# Fitting a nanobody to a DUF5678 protein

An aspartate sits among greasy neighbours on a helix of our target, a bacterial DUF5678 domain-containing protein. Nearby lie a loop and a short strand.

Target sequence: MTDKKRFLEKNSILIKEFDRYVLEHPAFANKIPDNALVVMHLEGDDEFNNWAKETAQSVAEKDNPIVYVTITELKPVRSRIEKLKLELAA

Starting nanobody: EVQLVESGGGLVQPGRSLTLSCAASGFTLSTGLAGWYRQAPGKQRELVAAIIGKYTRYIDSVRGRFTISRDNAKNSIYLQMNSLRPEDTALYYCARRGPSEDDNLLHYYWGQGTQVTVSS

Modelled complex:
């Protein structure tokens, strides 16, 4: 259960990054087959990738093409704070 | 069962307006990628407008004329199409990211489409 929660959280992060990528690369959606199950893989994380593959295979129906999207590089996480204000409470 | 239902298409004259809607049942899709795509005869399906959370994107040919919006209470997205042109004639599809984290995590759902025909 702990491993499943860890994998689900990682997958959710990658899905959000993929959503943003598709938004910025609008023609990319044409490469995704209708009714496709899109499986996120992260290069270098075999444990996660195996979990993601097995999870997709366990839920895919015969007419669900399975498509693998392998992320080979992620940009570093950086603060998005542009402005802030510090106030001491009384 | 996830089900997407598009509506609001029709035959209209150039310069008129239509509002397309896409309702989802079975899941709340409040923050994920959702969008409207269109396919004219003999062409590839192309993105028209997309929304993630509050962020929107439009292709150049519709910017300023079309507005995508999301109503989380109705689990729906909309496309307001103003100043319609004959080149907007197409089958319009709703596409939405699939259900929550407990299933197949990322399933790309397409509706059956709603026809928009702009003709004088």
């Amino acid at each position: 259960m702990t491993d499943k929660k860890r994998f689900l959280e990682k997958n959710s992060i990658l899905i959000k990054e993929f959503d943003r990528y598709v938004l910025e690369h609008p023609a990319f959606a044409n490469k995704i087959p209708d009714n496709a199950l899109v499986v996120m893989h992260l290069e270098g994380d075999d444990e996660f990738n195996n979990w993601a593959k097995e999870t997709a295979q366990s839920v895919a129906e015969k007419d669900n093409p399975i498509v693998y999207v392998t992320i080979t590089e992620l940009k570093p996480v950086r603060s998005r704070i542009e402005k802030l204000k510090l106030e001491l409470a009384a | 069962e996830v089900q997407l239902v598009e509506s609001g298409g029709g035959l209209v004259q150039p310069g008129r307006s239509l509002t397309l809607s896409c309702a989802a049942s079975g899941f709340t899709l409040s923050t994920g990628l959702a969008g409207w795509y269109r396919q004219a005869p003999g062409k590839q399906r192309e993105l028209v407008a997309a929304i993630i959370g509050k962020y929107t994107r439009y292709i150049d040919s519709v910017r300023g004329r079309f507005t995508i919006s999301r109503d989380n209470a109705k689990n729906s997205i909309y496309l307001q199409m103003n100043s319609l042109r004959p080149e907007d004639t197409a089958l319009y599809y709703c596409a939405r990211r699939g259900p929550s984290e407990d299933d197949n995590l990322l399933h790309y759902y397409w509706g059956q489409g709603t026809q928009v025909t702009v003709s004088s």

All structures and binding outcomes here are computed, not measured. Numbering runs sequentially along each chain, not by an antibody scheme. Mutations are always in the binder, and each mutant is built on and compared with the template, the best design so far.

## The CDR2 and CDR3 loops

Q: How would Ile52 to Phe and Leu106 to Val change the binder's engagement with the target?

A: They weaken predicted engagement. One enlarges a CDR2 side chain and the other shortens one in CDR3. Neither the start nor this mutant docks reliably, so contacts offer no explanation.

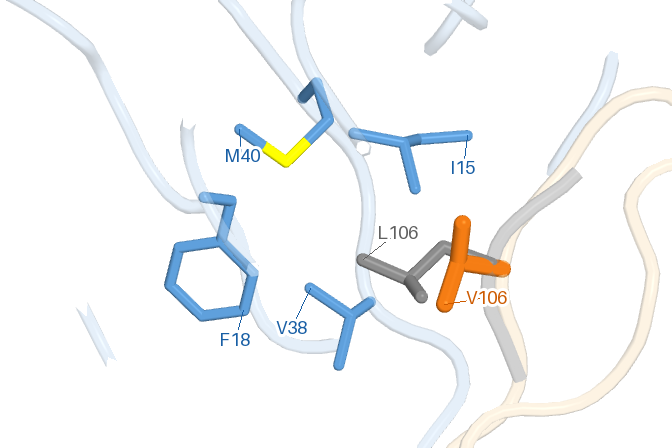
Leu106 to Val, old side chain in gray and new in orange, with target Ile15, Phe18, Val38 and Met40 in blue. These views use one predicted model apiece and draw its polar contacts as dashes; the text counts only contacts that most of the models share.

Q: Would Ser100 to Thr and Asn104 to Tyr compromise the binder's hold?

A: Unlikely; the modelled hold tightens. A credible pose appears, with Tyr104 against target Val59 and Thr100 making no steady contact. Covering a hydrophobic spot with a ring plausibly helps, though neither mutation is tested alone. Both enter the template.

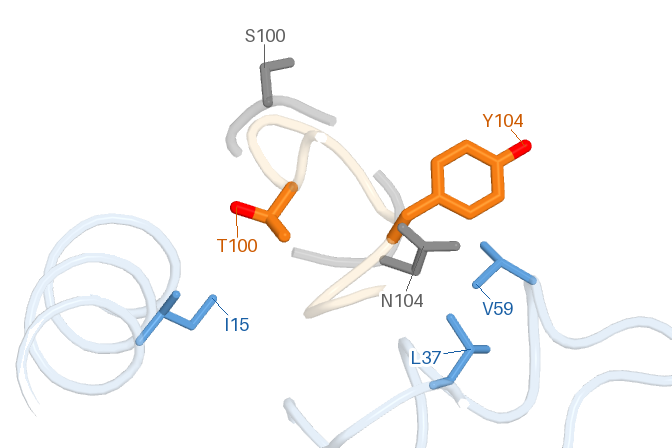
Asn104 to Tyr and Ser100 to Thr, with target Ile15, Leu37 and Val59.

Q: Do Glu101 to Pro and His107 to Tyr reduce affinity?

A: No, predicted affinity seems steady. Position 101 has no lasting contact either way, and either ring at 107 rests on target Leu37. Despite new contacts elsewhere with target Asp19 and Asn35, the template stays.

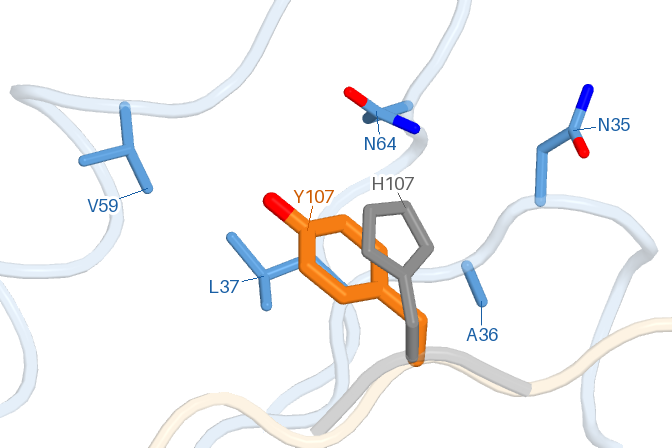
His107 to Tyr, with target Ala36, Leu37 and Asn64.

Q: Is Thr100 to Ser with Asp103 to Ser an upgrade?

A: No, more of a predicted sidegrade. Neither CDR3 position steadily touches the target before or after, which may be why losing a methyl group and a charge matters little.

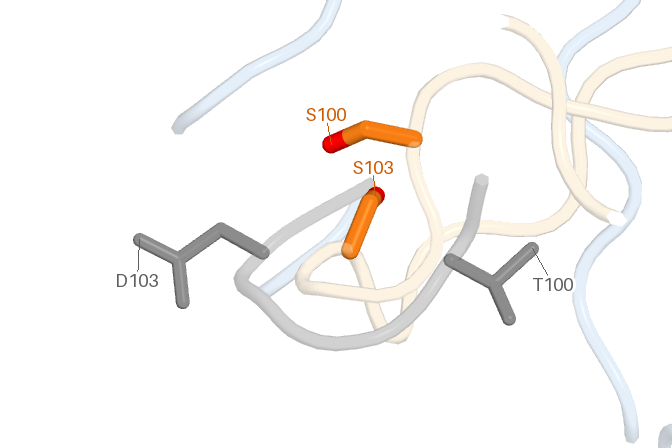
Asp103 to Ser and Thr100 to Ser, with the old binder laid onto the new pose.

## Along the target's strand and helix

Q: With Leu106 to Tyr and Tyr108 to Ala, is binding tighter or looser?

A: Looser, by prediction, with no reliable pose. In the template, Leu106 nestles against target Ile15, Phe18 and Val38, and Tyr108 against target Ile32. Their backbones also hydrogen-bond to the target's. Tyrosine may crowd the first spot while alanine underfills the second.

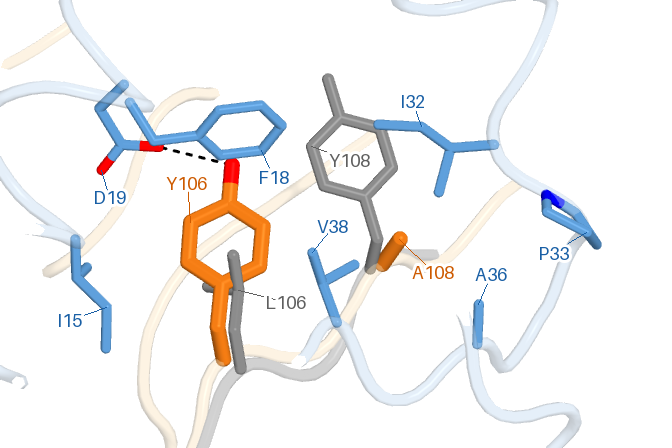
Leu106 to Tyr and Tyr108 to Ala, with target Ile15, Phe18, Ile32 and Val38.

Q: How would Arg57 to Tyr, Arg97 to Glu and Tyr108 to Val change engagement?

A: They greatly weaken predicted engagement, and the pose becomes uncertain. The template's Arg57 hydrogen-bonds to the backbone of target Leu23, and its Arg97 forms a salt bridge with target Asp19. Glutamate could repel that aspartate, but any of the three mutations may contribute.

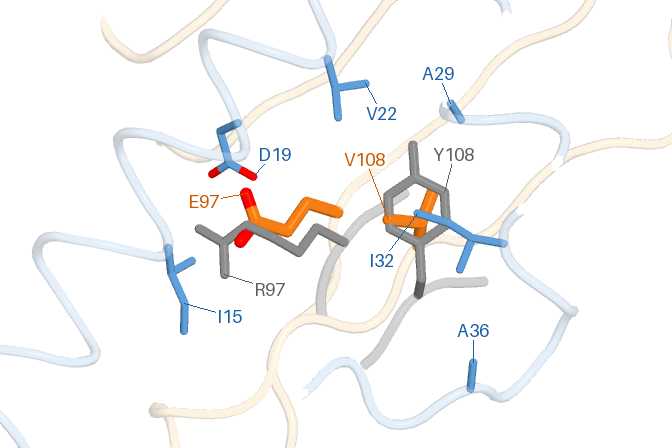
Tyr108 to Val and Arg97 to Glu, with target Asp19, Ile32 and Ala36.

Q: Would Ile52 to Leu, Leu106 to Pro and His107 to Tyr compromise the hold?

A: Unlikely; the hold is expected to tighten. Leu52 keeps target Asp19 and Leu23 and adds Arg20. Pro106 gives up packing with target Phe18 and Val38, but retains Ile15 and the backbone bond to Val38. Tyr107 extends beyond target Leu37 to Ala36 and Asn64, while Tyr108 picks up target Val38. Broader packing may outweigh what proline gives up. All three join the template.

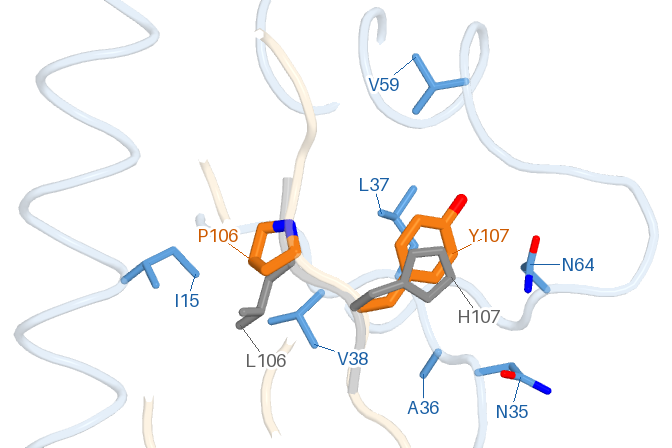
Leu106 to Pro and His107 to Tyr, with target Ile15, Leu37, Val38 and Asn64.

Q: Do Leu52 to Arg and Arg57 to Ser reduce affinity?

A: Yes, predicted affinity falls sharply, leaving no dependable pose. Leu52 lies against target Arg20, where another positive charge may be unwelcome. Serine probably also lacks the reach that lets Arg57 touch target Leu23 and Pro26 and bond to the backbone of Glu24.

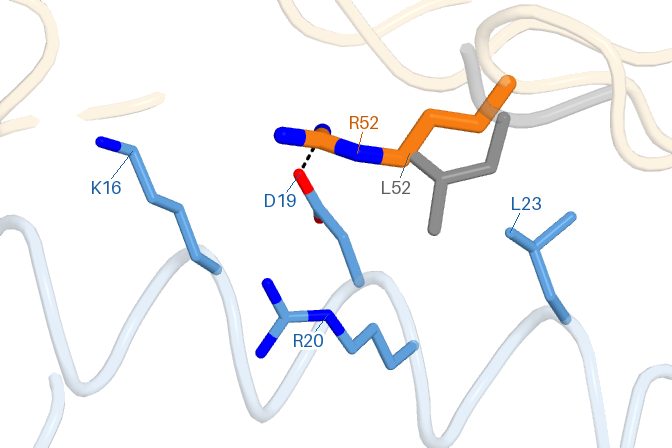
Leu52 to Arg, with target Lys16, Asp19, Arg20 and Leu23.

Q: Is Arg97 to Asp with Tyr107 to Gln an upgrade?

A: No, a large predicted downgrade, without convincing docking. An acid replaces the salt-bridge partner of target Asp19, and a flexible amide replaces the ring on target Leu37. Repulsion and poorer packing are both plausible causes.

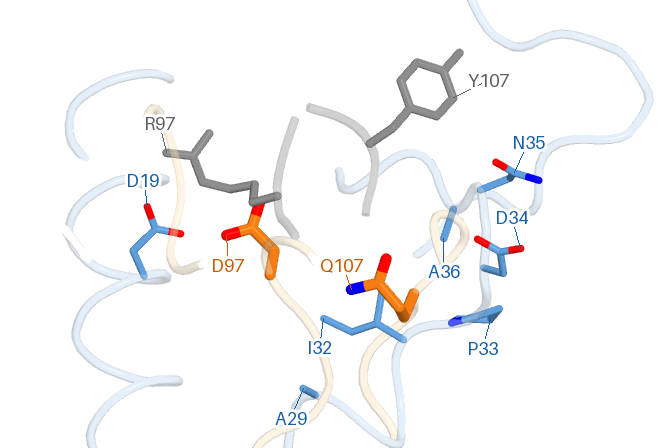
Tyr107 to Gln and Arg97 to Asp, laid onto the earlier design's pose, with target Asp19, Asn35 and Ala36.

Q: Do Pro106 to Asp and Tyr107 to Trp make binding tighter or looser?

A: Looser in the model, unfortunately, and the pose is unsettled. Aspartate brings a charge where proline meets greasy target Ile15, and tryptophan may fit awkwardly in tyrosine's place by target Ala36, Leu37 and Asn64.

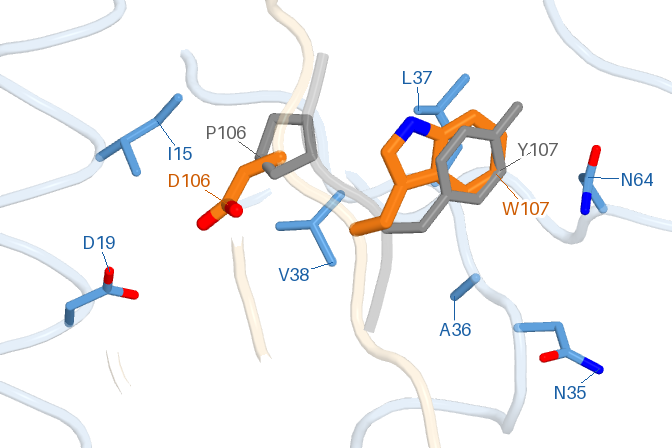
Tyr107 to Trp and Pro106 to Asp, with target Ile15, Leu37 and Asn64.

## Around the target's Asp19 and Leu23

Q: How would Leu33 to Asn and Tyr108 to Arg change engagement?

A: They weaken computed engagement severely, and no clear pose emerges. Leu33, in CDR1, covers target Asp19, Val22 and Leu23, while Tyr108 covers target Phe18, Ile32 and Val38. Both largely hydrophobic patches are offered more polar partners, so this mutant cannot separate the effects.

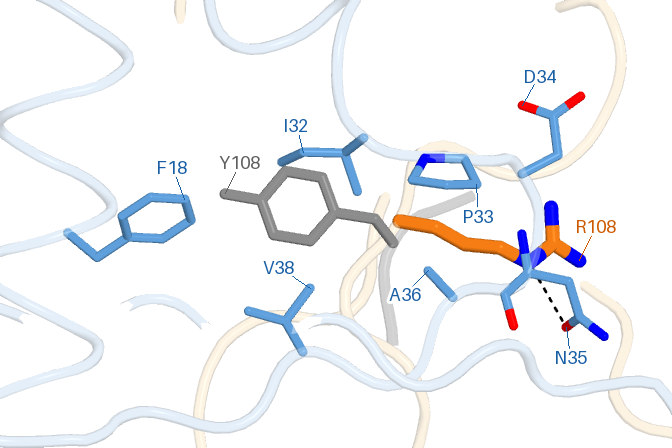
Tyr108 to Arg, with target Phe18, Ile32 and Val38.

Q: Would Arg57 to Asn and Arg97 to Ala compromise the hold?

A: Yes, the predicted hold loosens. Asn57 keeps packing against target Leu23 and bonds to its backbone instead of Glu24's. The framework rearranges its contacts, with binder Arg45 pairing with target Asp34. Ala97, however, only grazes target Asp19, and the lost salt bridge and packing are a likely cost.

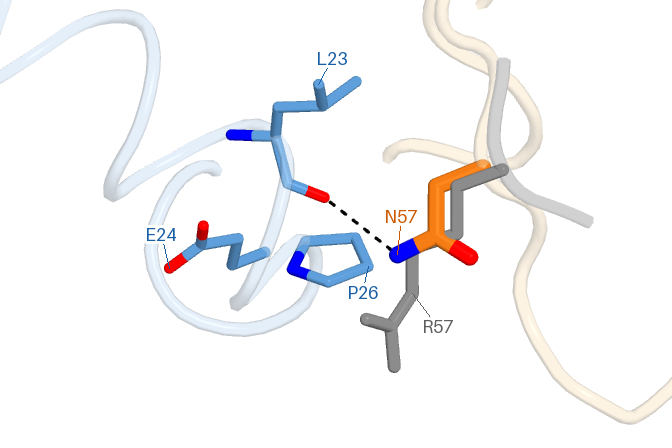
Arg57 to Asn, with target Leu23, Glu24 and Pro26.

Q: Do Arg97 to Tyr and Pro106 to Leu reduce affinity?

A: No, computed affinity seems steady, and the template stays. Tyr97 trades the salt bridge for packing against target Phe18 and Asp19, while Leu106 regains target Phe18 and Val38. Added packing can apparently stand in for the charge pair.

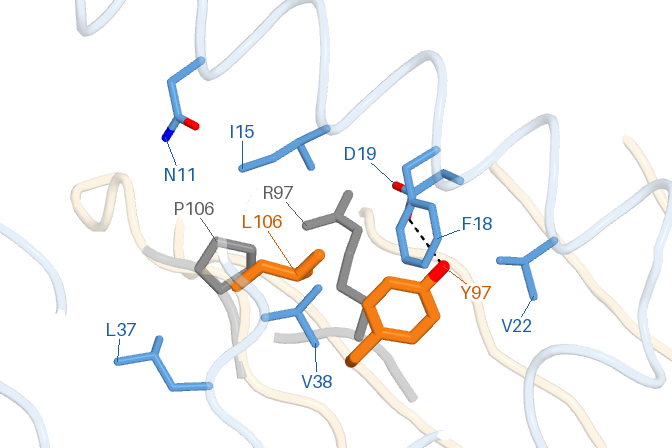
Pro106 to Leu and Arg97 to Tyr, with target Ile15, Phe18, Asp19 and Val38.

## CDR3 and the surrounding contacts

Q: Is Asp103 to Tyr with Tyr109 to Thr an upgrade?

A: No, a predicted downgrade. Position 103 still finds no steady partner, and Thr109 loses tyrosine's light touch on target Asp34 and Asn35. Binder Leu105, Tyr108 and Trp110 also lose contacts, hinting at an indirect effect on how the loop sits.

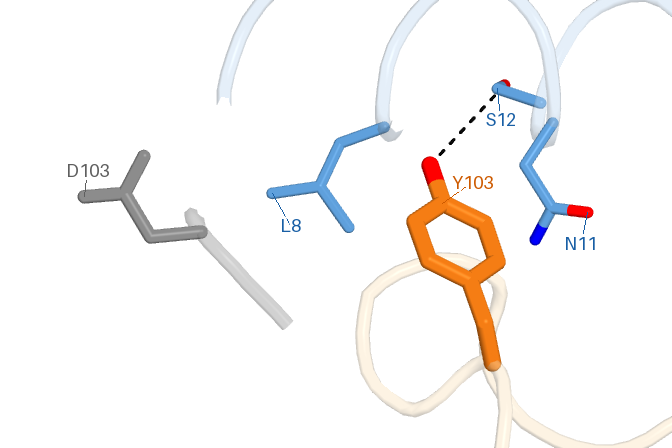
Asp103 to Tyr, with the old binder laid onto the new pose beside target Leu8, Asn11 and Ser12.

Q: With Arg97 to Asn and Thr100 to Leu, does the mutant bind more tightly or more loosely?

A: Far more loosely, by prediction, with no trustworthy pose. Short, neutral asparagine cannot reproduce arginine's salt bridge to target Asp19. Thr100 only brushes target Ile15, though a bulkier leucine could also interfere.

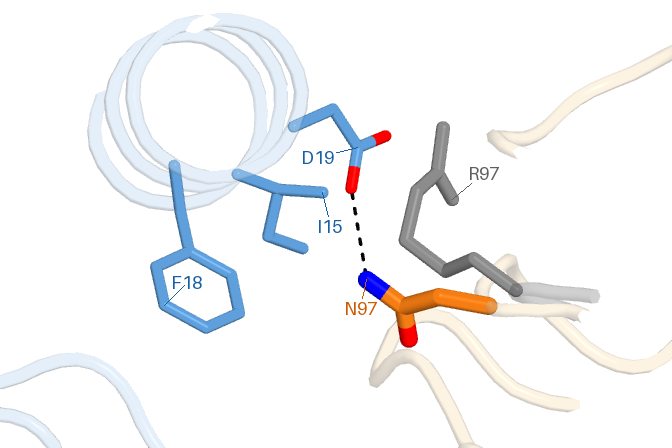
Arg97 to Asn, with target Ile15, Phe18 and Asp19.

Q: How would Leu33 to His and Tyr108 to Ile change engagement?

A: They weaken modelled engagement greatly, leaving the docking uncertain. Histidine may match target Val22 and Leu23 less well than leucine does, and branched isoleucine may not span target Phe18, Ile32 and Val38 as tyrosine can.

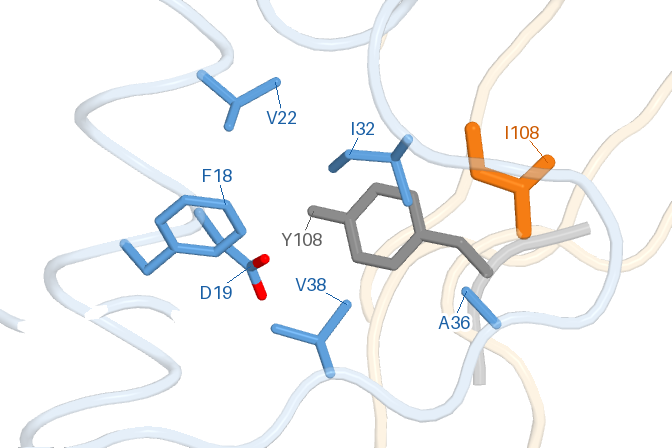
Tyr108 to Ile, with target Phe18, Ile32 and Val38.

Q: Would Arg97 to Tyr and Tyr107 to Val compromise the hold?

A: Yes, the predicted hold suffers badly, and no firm pose remains. Tyr97 is tolerated alongside Leu106 and Tyr107. Here, with Pro106 and only a small valine to meet target Leu37, there may be too little packing to offset the missing salt bridge.

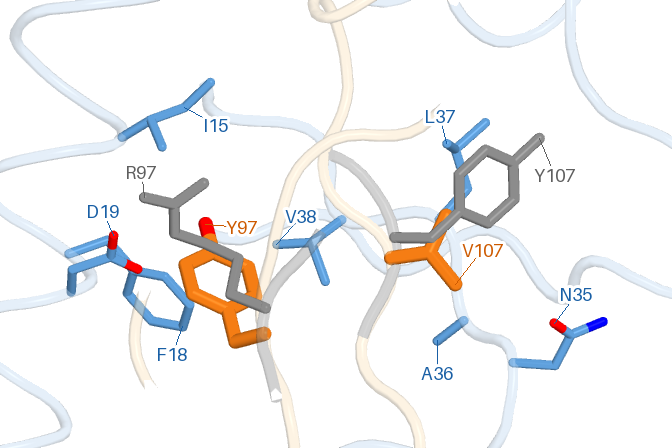
Tyr107 to Val and Arg97 to Tyr, with target Phe18, Asp19 and Leu37.

Q: Do Arg57 to Asn and Tyr108 to Arg reduce affinity?

A: No, predicted affinity rises greatly, and both mutations are kept. The pose shifts. Arg108 leaves tyrosine's contacts with target Phe18, Asn35, Ala36 and Val38, stays against Ile32, and hydrogen-bonds to the target backbone at Ala29 and Ile32. Arginine's long arm and hydrogen-donating tip suit backbone carbonyls well.

Asn57 bonds to the backbone of target Leu23. In the framework, Arg45 swaps target Asn30 for a salt bridge with Asp34, Leu47 gains target Ala29 and Asn30, and Tyr37 loses its bond to target Pro26. Each mutation also appears in a poorer mutant, so the gain may depend on combining them, or on keeping binder Leu33 and Arg97.

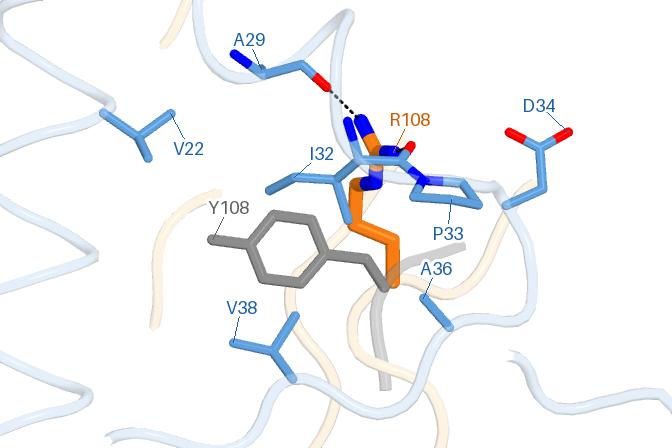
Tyr108 to Arg, with target Ala29, Ile32 and Asp34.

## The whole interface

That last mutant is the best overall, predicted to bind far better than the start, with moderate confidence in its modelled interface. It carries Leu52, Asn57, Thr100, Tyr104, Pro106, Tyr107 and Arg108.

Final sequence: EVQLVESGGGLVQPGRSLTLSCAASGFTLSTGLAGWYRQAPGKQRELVAAILGKYTNYIDSVRGRFTISRDNAKNSIYLQMNSLRPEDTALYYCARRGPTEDDYLPYRYWGQGTQVTVSS

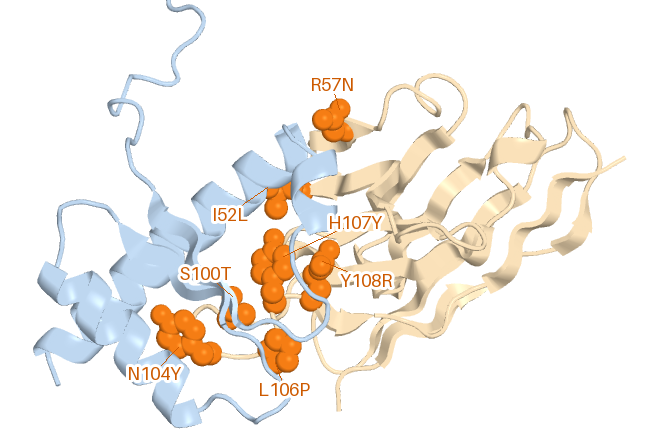
The final complex, target in pale blue and binder in pale orange, with side chains that differ from the start as orange spheres.

Along the target helix bearing Asp19 and Leu23, the predictions favor leucines at binder positions 33 and 52, a hydrogen-bond donor such as asparagine at 57, and arginine at 97 to pair with the aspartate. Tyrosine at 97 keeps pace only in the mutant that also has Leu106.

Further along CDR3, they favor tyrosines on hydrophobic patches. In the final pose, Tyr104 lies against target Val39, Trp51, Ala52, Thr55 and Ala56. Tyr107 takes over target Phe18, Ile32 and Val38 and pairs its backbone with Ala36. Arginine at 108, accompanied by Asn57, reaches the target backbone, while framework Arg45 and Trp110 meet target Asp34.

The predictions argue against acidic or small residues at binder position 97, polar ones at 33, arginine at 52, aspartate or tyrosine at 106, and glutamine, valine or tryptophan at 107. Each warning comes from combined mutations, and position 108 shows how differently one side chain can fare in different company.